Client: What is the target, and where is the site?

Consultant: It is a TfoX N-terminal domain-containing protein from Bacteroidota, possibly just one domain of it. The site spans strands and loops bearing methionines, aromatic residues and lysines. All structures here are computed, as is every verdict on whether binding improves, worsens or holds.

Client: The target sequence is: MTKAEEFFIQLTSEIPEVERGKMFGSLCMKTPNGKSAAMFWKDNIVVKLSKELSEEALSLEGTKLFEPMEGKPMKEWVQIPFKHKDKWKKFAIISVASVQILKKKVQGKKKK

The starting design, a 68-residue minibinder, is: SEAERREAREILREFERLLRTMSPLEAAARVRIRFGETEASQNFLIYAPLLFDVPEEEHRREVRRLQQ

The two are predicted to dock like this:
């Protein structure tokens, strides 16, 4: 177990409303709705951020859009290296809020 | 490796083909069934649920449904 992995696990215990889990073999922070708010990826944390926060995170050296499939970078998922571990908690908490947004809402409800 | 990169491209091509005729959830599940458990297919299994904002359990349920 690497230092980065140990830190990610400890961080998971410090963030409300998440539990440690796995997403197809990758260590992650799961929210009650079954989504992954953060994943551990090759000594990085991967988190979901708004466009503005993604731009802020991308200014950190080595941070990039998450691209598990080559050539298909993801617009709202950002991969942040362990060297920026002091920022991981802030972004993880933001991501938890982001992934817990209810699915589609009903606009007006007249349609059922 | 080059073989893994080639497989990843095949996975994406098949996924895009299936998306023309079915839901993203069903398309991703069929890719999972066809391509098995390689590094490229594992990366795809992480990619697809995040892309479509669905819980992992919904994907696992769809795979089970198609295999019944």
């Amino acid at each position: 177990m690497t230092k980065a992995e140990e830190f990610f696990i400890q961080l998971t215990s410090e963030i409300p409303e998440v539990e440690r889990g796995k997403m197809f073999g990758s260590l992650c922070m799961k929210t009650p709705n079954g989504k992954s708010a953060a994943m551990f990826w090759k000594d990085n944390i991967v988190v979901k951020l708004s466009k503005e926060l993604s731009e802020e995170a991308l200014s950190l050296e080595g941070t990039k859009l998450f691209e598990p499939m080559e050539g298909k970078p993801m617009k709202e998922w950002v991969q942040i290296p362990f060297k920026h571990k002091d920022k991981w908690k802030k972004f993880a908490i933001i991501s938890v809020a982001s992934v817990q947004i209810l699915k589609k809402k009903v606009q007006g409800k007249k349609k059922k | 490796s080059e073989a893994e990169r080639r497989e990843a491209r095949e996975i994406l091509r098949e996924f895009e083909r299936l998306l023309r005729t079915m839901s993203p959830l069903e398309a991703a599940a069929r890719v999972r069934i066809r391509f098995g458990e390689t590094e490229a297919s594992q990366n795809f299994l992480i990619y697809a649920p995040l892309l479509f904002d669905v819980p992992e359990e919904e994907h696992r349920r769809e795979v089970r449904r198609l295999q019944q």

How do they meet?

Consultant: The binder's third helix lies across target Met23, Phe24, Met39, Phe66, Pro68, Met69 and Met74. Its first helix reaches target Lys72, while a loop and the fourth helix approach Lys35 and Phe24. Each mutant alters the binder and is compared with the template, the best design so far.

Client: What does Asp53→Gly do? This loop aspartate forms salt bridges with target Lys35 and Lys48.

Consultant: Predicted affinity falls sharply, and no reliable binding mode emerges. Glycine removes the charge and loosens the backbone, either of which may matter in this design.

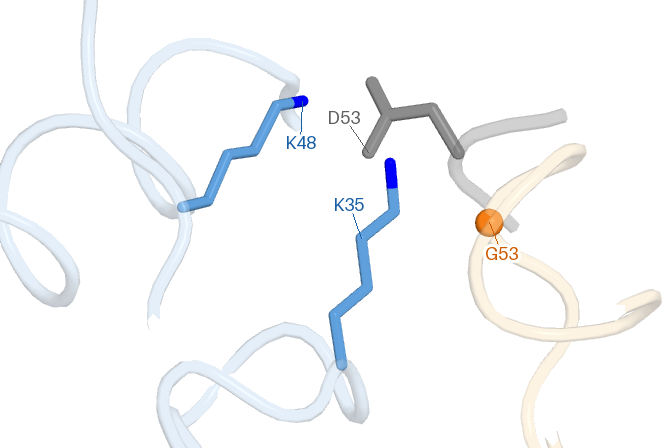
Asp53→Gly near target Lys35 and Lys48, with the old side chain gray, the new one orange and target residues blue. Throughout, dashed lines are the polar contacts of just the one model drawn; the discussion ignores those that don't recur across predictions.

Client: And Phe44→Tyr, where the third helix rests against target Met69?

Consultant: It comes out far behind in the prediction, with its placement uncertain. The added hydroxyl may be costly to bury in nonpolar surroundings.

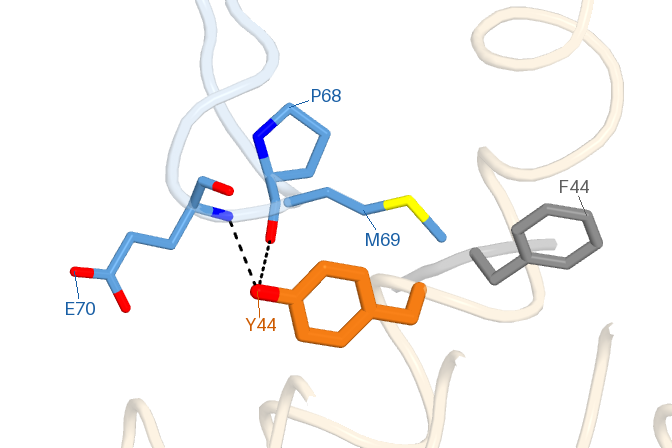
Phe44→Tyr beside target Pro68, Met69 and Glu70.

Client: Consider Phe44→Trp + Leu50→Phe + Glu56→Tyr. Phe44 meets target Met69, and Leu50 nestles among Met23, Met39, Phe66, Met74 and Trp77. Glu56, in the fourth helix, touches target Met23, hydrogen-bonds to Phe24's backbone and pairs with Lys30.

Consultant: The set is predicted to destabilize the complex greatly, leaving no dependable arrangement. Larger rings may crowd the interface, but no single mutation can be blamed.

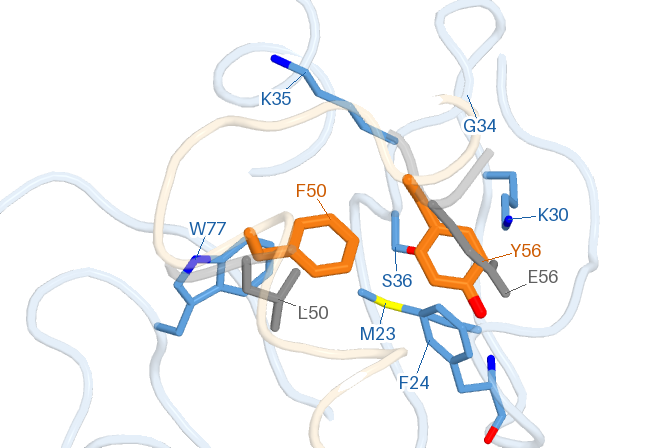
Leu50→Phe + Glu56→Tyr overlaid on the template's pose, near target Met23, Phe24, Lys30 and Trp77.

Client: What about Asn43→Ile + Ala48→Tyr + Pro55→Asp? Asn43 touches target Trp41 and hydrogen-bonds to Pro68's backbone, Ala48 has no steady partner, and loop residue Pro55 lies against target Gly34 and Lys35.

Consultant: Predicted affinity rises, and this becomes the template. Ile43 lies on target Pro68 and Met69, Tyr48 has no steady partner either, and Asp55 only grazes Gly34. Binder Asp53 gains a backbone hydrogen bond to target Lys35, while Glu56 loses its Lys30 salt bridge. Isoleucine plausibly suits the nonpolar patch, though the credit belongs to the group.

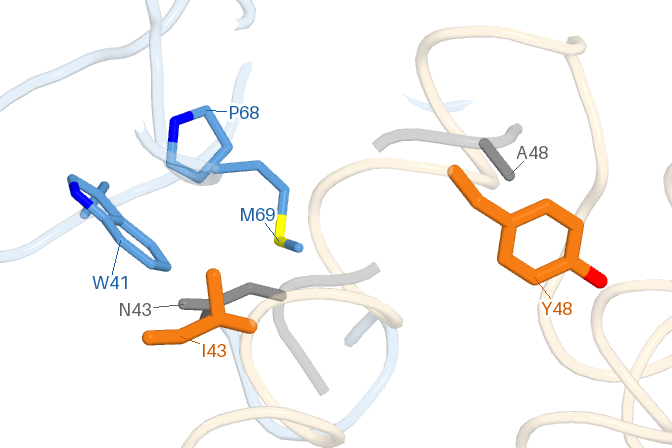
Asn43→Ile + Ala48→Tyr with target Trp41, Pro68 and Met69.

Client: Take Leu12→Lys + Tyr47→His. Leu12, in the first helix, contacts target Met69 and Lys72; Tyr47, in the third, touches both, plus Pro68 and Met74.

Consultant: The modelled interaction gets much weaker, and the binder's position is unresolved. Lysine could repel target Lys72, and histidine offers less nonpolar surface than tyrosine.

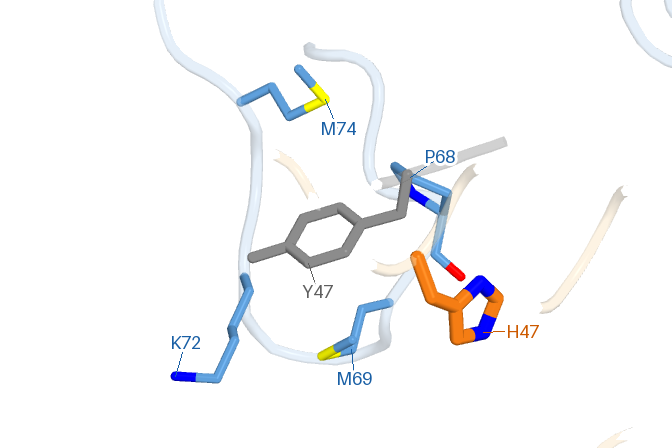
Tyr47→His among target Pro68, Met69, Lys72 and Met74.

Client: How about Tyr47→Trp + Asp53→Gly + His59→Leu? Tyr47 occupies that same patch, Asp53 holds target Lys35 through backbone and charge, and His59 leans on target Phe24.

Consultant: This is expected to reduce affinity heavily, with no trustworthy geometry. Tryptophan may be too bulky, but Asp53→Gly was already damaging alone in the starting design, so the cause is ambiguous.

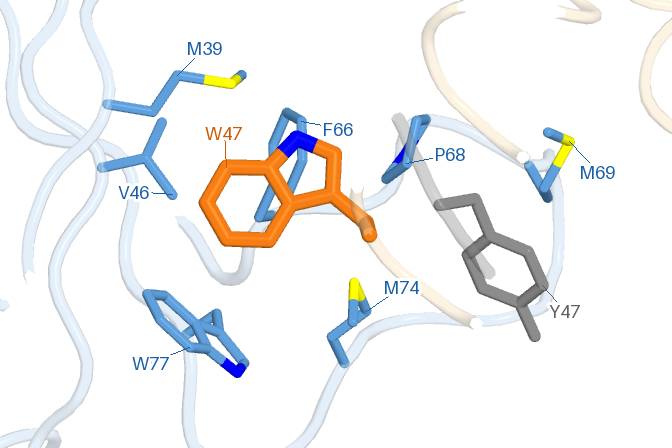
Tyr47→Trp near target Met39, Phe66, Pro68, Met69, Met74 and Trp77.

Client: What of Pro49→Leu? This third-helix proline now touches target Phe24.

Consultant: It is predicted to stabilize the complex and is carried forward. Leu49 reaches both target Met23 and Phe24, as does binder Ile46, and Leu50 gains a backbone hydrogen bond to target Trp77. Some contact with target Met69 and Phe66 is lost. Leucine probably helps by adding nonpolar surface and restoring the backbone NH that proline lacks.

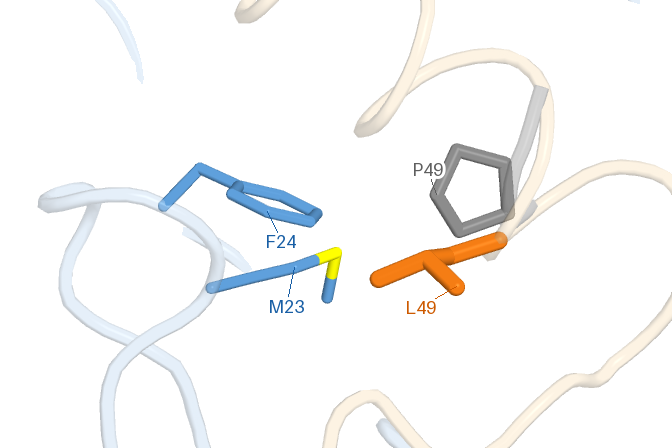
Pro49→Leu beside target Met23 and Phe24.

Client: And Ala8→Gly + Leu12→Ala + Asp53→Val? Ala8 brushes target Met69, Leu12 touches Lys72, and Asp53 holds Lys35 while pairing with Lys48.

Consultant: The mutant comes out behind in the prediction. Gly8 and Ala12 keep the same partners. Val53 retains the backbone bond and touches target Lys35, Lys48 and Leu102, but the salt bridge is gone, and binder Leu50 leaves target Met74. Those losses, or a less stable first helix, could be responsible.

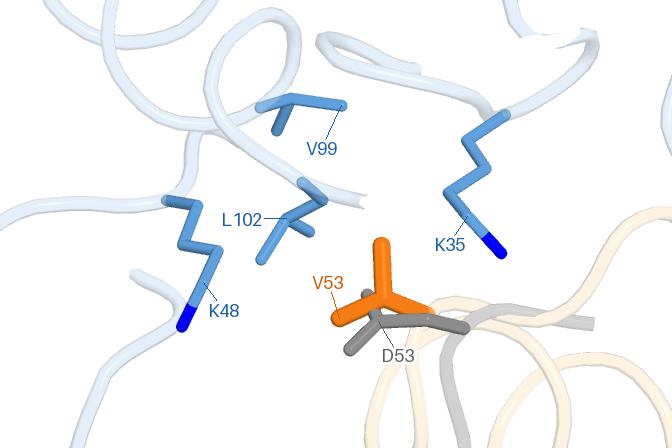
Asp53→Val among target Lys35, Lys48, Val99 and Leu102.

Client: Now Ile46→Arg + Tyr47→Gly + Leu50→Ile. Ile46 covers target Met23, Phe24 and Met39; Tyr47 spans Pro68 to Met74; Leu50 meets Met23, Phe66, Met74 and Trp77.

Consultant: Predicted affinity drops steeply, and no convincing complex forms. Putting a charge against nonpolar residues, removing a ring and moving a branch point probably disrupt the central packing together.

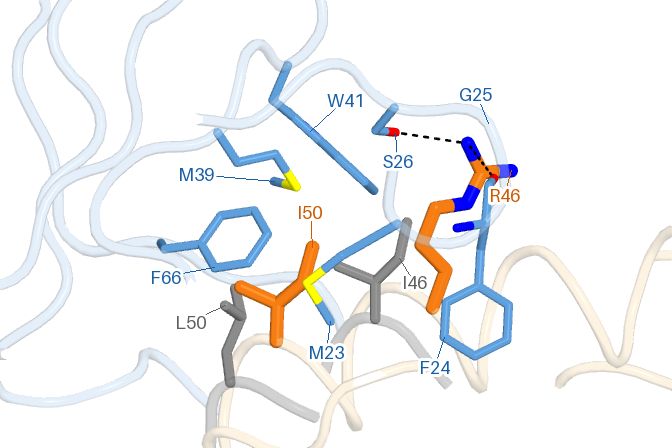
Leu50→Ile + Ile46→Arg near target Met23, Phe24, Met39, Trp41 and Phe66.

Client: What happens with Asp53→Ser + Glu56→Ser? Asp53 engages target Lys35 and Lys48, and Glu56 rests on Phe24.

Consultant: The modelled interaction weakens greatly. Ser53 keeps hold of target Lys35 but loses Lys48, and Ser56 leaves Phe24, only skimming Lys22 and Lys30. The binder's Glu16 salt bridge and Leu50 backbone bond also vanish. Removing both acids may be costly beside so many lysines.

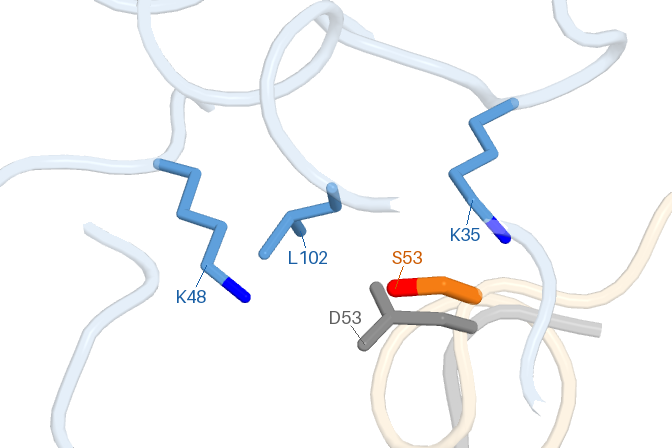
Asp53→Ser with target Lys35, Lys48 and Leu102.

Client: And Tyr47→Leu alone, replacing the ring against target Pro68, Met69, Lys72 and Met74?

Consultant: It lands far behind in the prediction, without a credible binding mode. Being hydrophobic is apparently not enough; tyrosine's flat shape and reach probably matter.

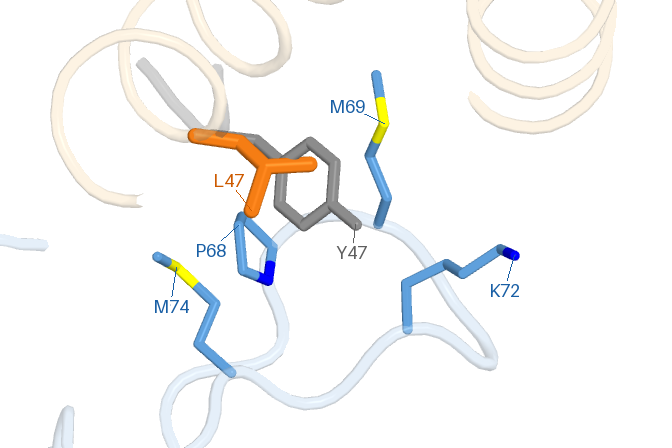
Tyr47→Leu among target Pro68, Met69, Lys72 and Met74.

Client: How does Arg32→Leu + Tyr47→Arg fare? Arg32, in the second helix, grazes target Phe24, and Tyr47 has its usual partners.

Consultant: The pair is expected to reduce affinity substantially. Leu32 makes no lasting contact. Arg47 keeps target Met69 and Met74 but loses Pro68 and Lys72, and binder Glu16 stops pairing with Lys72. Repulsion between arginine and that lysine may contribute.

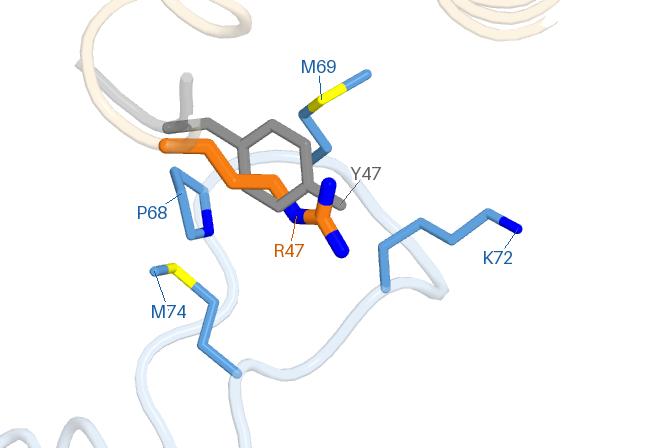
Tyr47→Arg near target Pro68, Met69, Lys72 and Met74.

Client: What about Leu51→Tyr, where the third helix touches target Met74?

Consultant: Predicted affinity falls. Tyr51 still touches Met74 and gains no partner, so the contacts don't explain the decline.

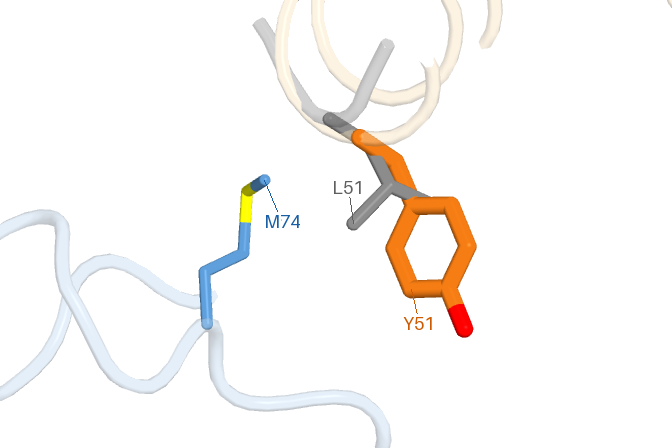
Leu51→Tyr beside target Met74.

Client: Consider Ile43→Lys + Leu51→Gln + Asp55→Trp. Ile43 now meets target Trp41 and Pro68, Leu51 meets Met74, and Asp55 brushes Gly34.

Consultant: Predicted affinity is essentially unchanged, so the template stays. Trp55 hydrogen-bonds to target Asn33's backbone and spreads over Gly34, Lys35 and Lys103. Lys43 keeps its partners but sits near the like-charged target Lys42, and Gln51 nearly loses Met74. Gains and losses may cancel.

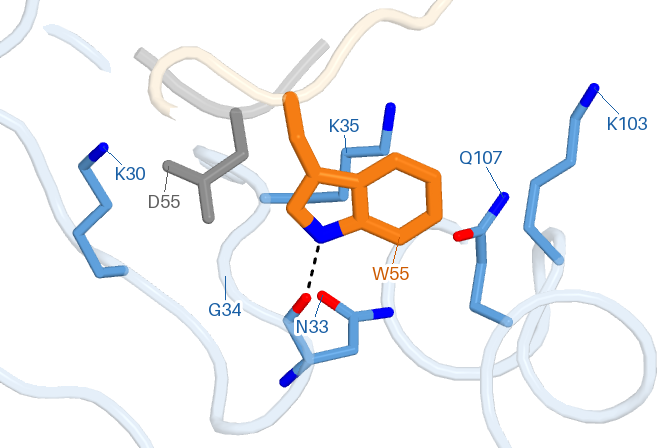
Asp55→Trp near target Asn33, Gly34, Lys35 and Lys103.

Client: And Gln42→Lys + Phe52→Tyr? Gln42 just skims target Phe24, and Phe52 has no steady target contact.

Consultant: The modelled interaction gets stronger, making this the new template. Binder Lys42 settles against target Phe24, while Tyr52 stays out of steady contact. Lysine's long chain and charge can both suit an aromatic ring, but Tyr52 could also help within the binder.

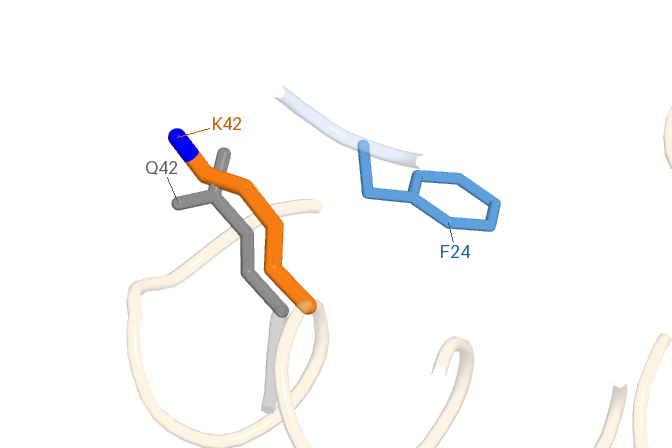
Gln42→Lys beside target Phe24.

Client: What does Asp53→Gly + Val54→Glu do? Asp53 has its backbone bond to target Lys35 and salt bridge to Lys48; Val54 grazes Lys35.

Consultant: The modelled interaction holds about steady, and neither mutation is kept. Gly53 preserves the backbone bond, and Glu54 only brushes target Lys35 and Gly108. Binder His59 replaces Lys42 against target Phe24. The salt bridge seems dispensable here, unless the new acid compensates.

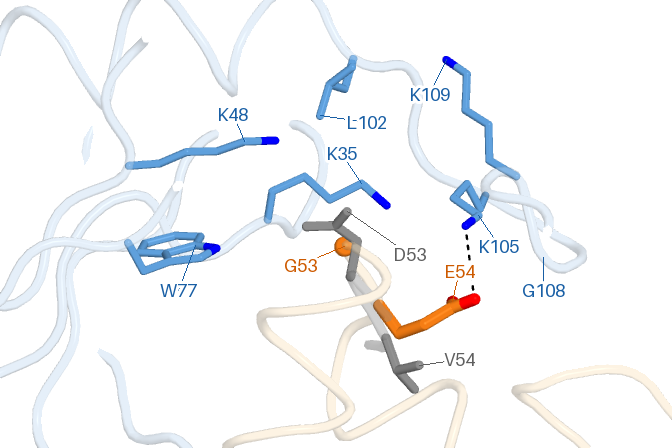
Asp53→Gly + Val54→Glu near target Lys35, Lys48, Leu102 and Gly108.

Client: And Leu19→Lys + Leu25→Arg + Asp53→Gly? Neither leucine, in the first and second helices, steadily touches the target; Asp53 is as before.

Consultant: It comes out about level in the prediction, and the template stands. Lys19 and Arg25 find no steady partners, and Gly53 keeps the backbone bond. Binder Arg9 pairs with target Glu70 as Glu16 releases Lys72. With no replacement acid added, this suggests the template depends less on Asp53 than the starting design does.

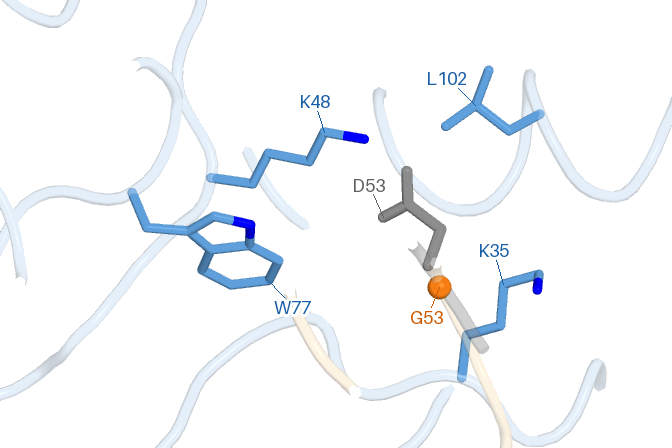
Asp53→Gly with target Lys35, Lys48, Trp77 and Leu102.

Client: What about Tyr47→Arg by itself? The tyrosine still touches target Pro68, Met69, Lys72 and Met74.

Consultant: It is predicted to destabilize the complex. Arg47 keeps Pro68, Met69 and Met74 but loses Lys72, despite a new salt bridge from binder Arg5 to target Glu70. Arginine probably imitates some of tyrosine's flat surface while bringing an unfavorable charge.

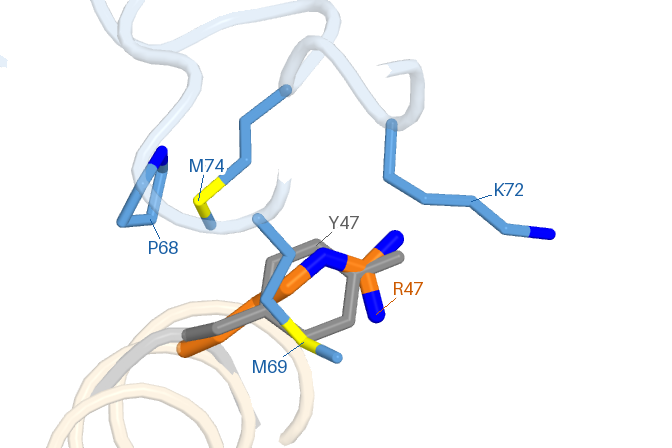
Tyr47→Arg among target Pro68, Met69, Lys72 and Met74.

Client: Which design is best overall?

Consultant: The one carrying Gln42→Lys + Asn43→Ile + Ala48→Tyr + Pro49→Leu + Phe52→Tyr + Pro55→Asp. It comes out far ahead of the start in the prediction, with a confidently modelled interface.

Its sequence is: SEAERREAREILREFERLLRTMSPLEAAARVRIRFGETEASKIFLIYYLLLYDVDEEEHRREVRRLQQ

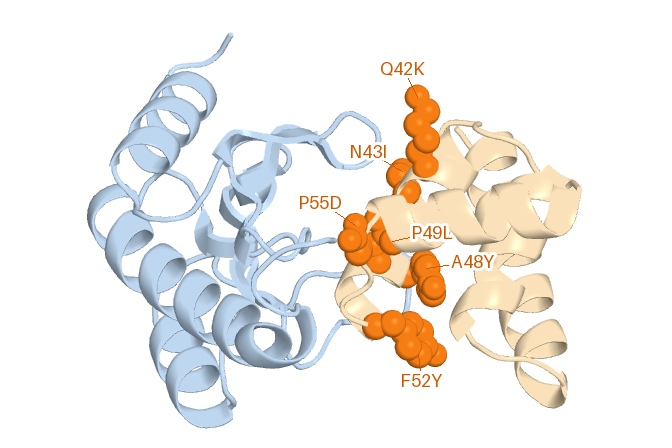
The final complex, with the target pale blue, the binder pale orange and side chains that differ from the start as orange spheres.

Client: So what does this target want from a binder?

Consultant: The predictions favor a largely nonpolar third helix. Binder Ile46, Leu49 and Leu50 cover the target's Met23, Phe24, Met39, Phe66 and Trp77, with leucine preferred to proline at 49. Tyr47 spans target Pro68, Met69, Lys72 and Met74, flanked by Phe44 and Leu51. Ile43 and Lys42 fit the edges, though each arrives with other mutations.

Around that core, the predictions favor a backbone hydrogen bond from position 53 to target Lys35, and acids such as Glu16 and Asp53 facing target lysines. Glycine at 53 is tolerated only in the later template, alongside other mutations. They disfavor leucine or arginine at 47, tyrosine at 44 or 51, replacing both Asp53 and Glu56 with serine, and combinations that put charge or extra bulk into the nonpolar center.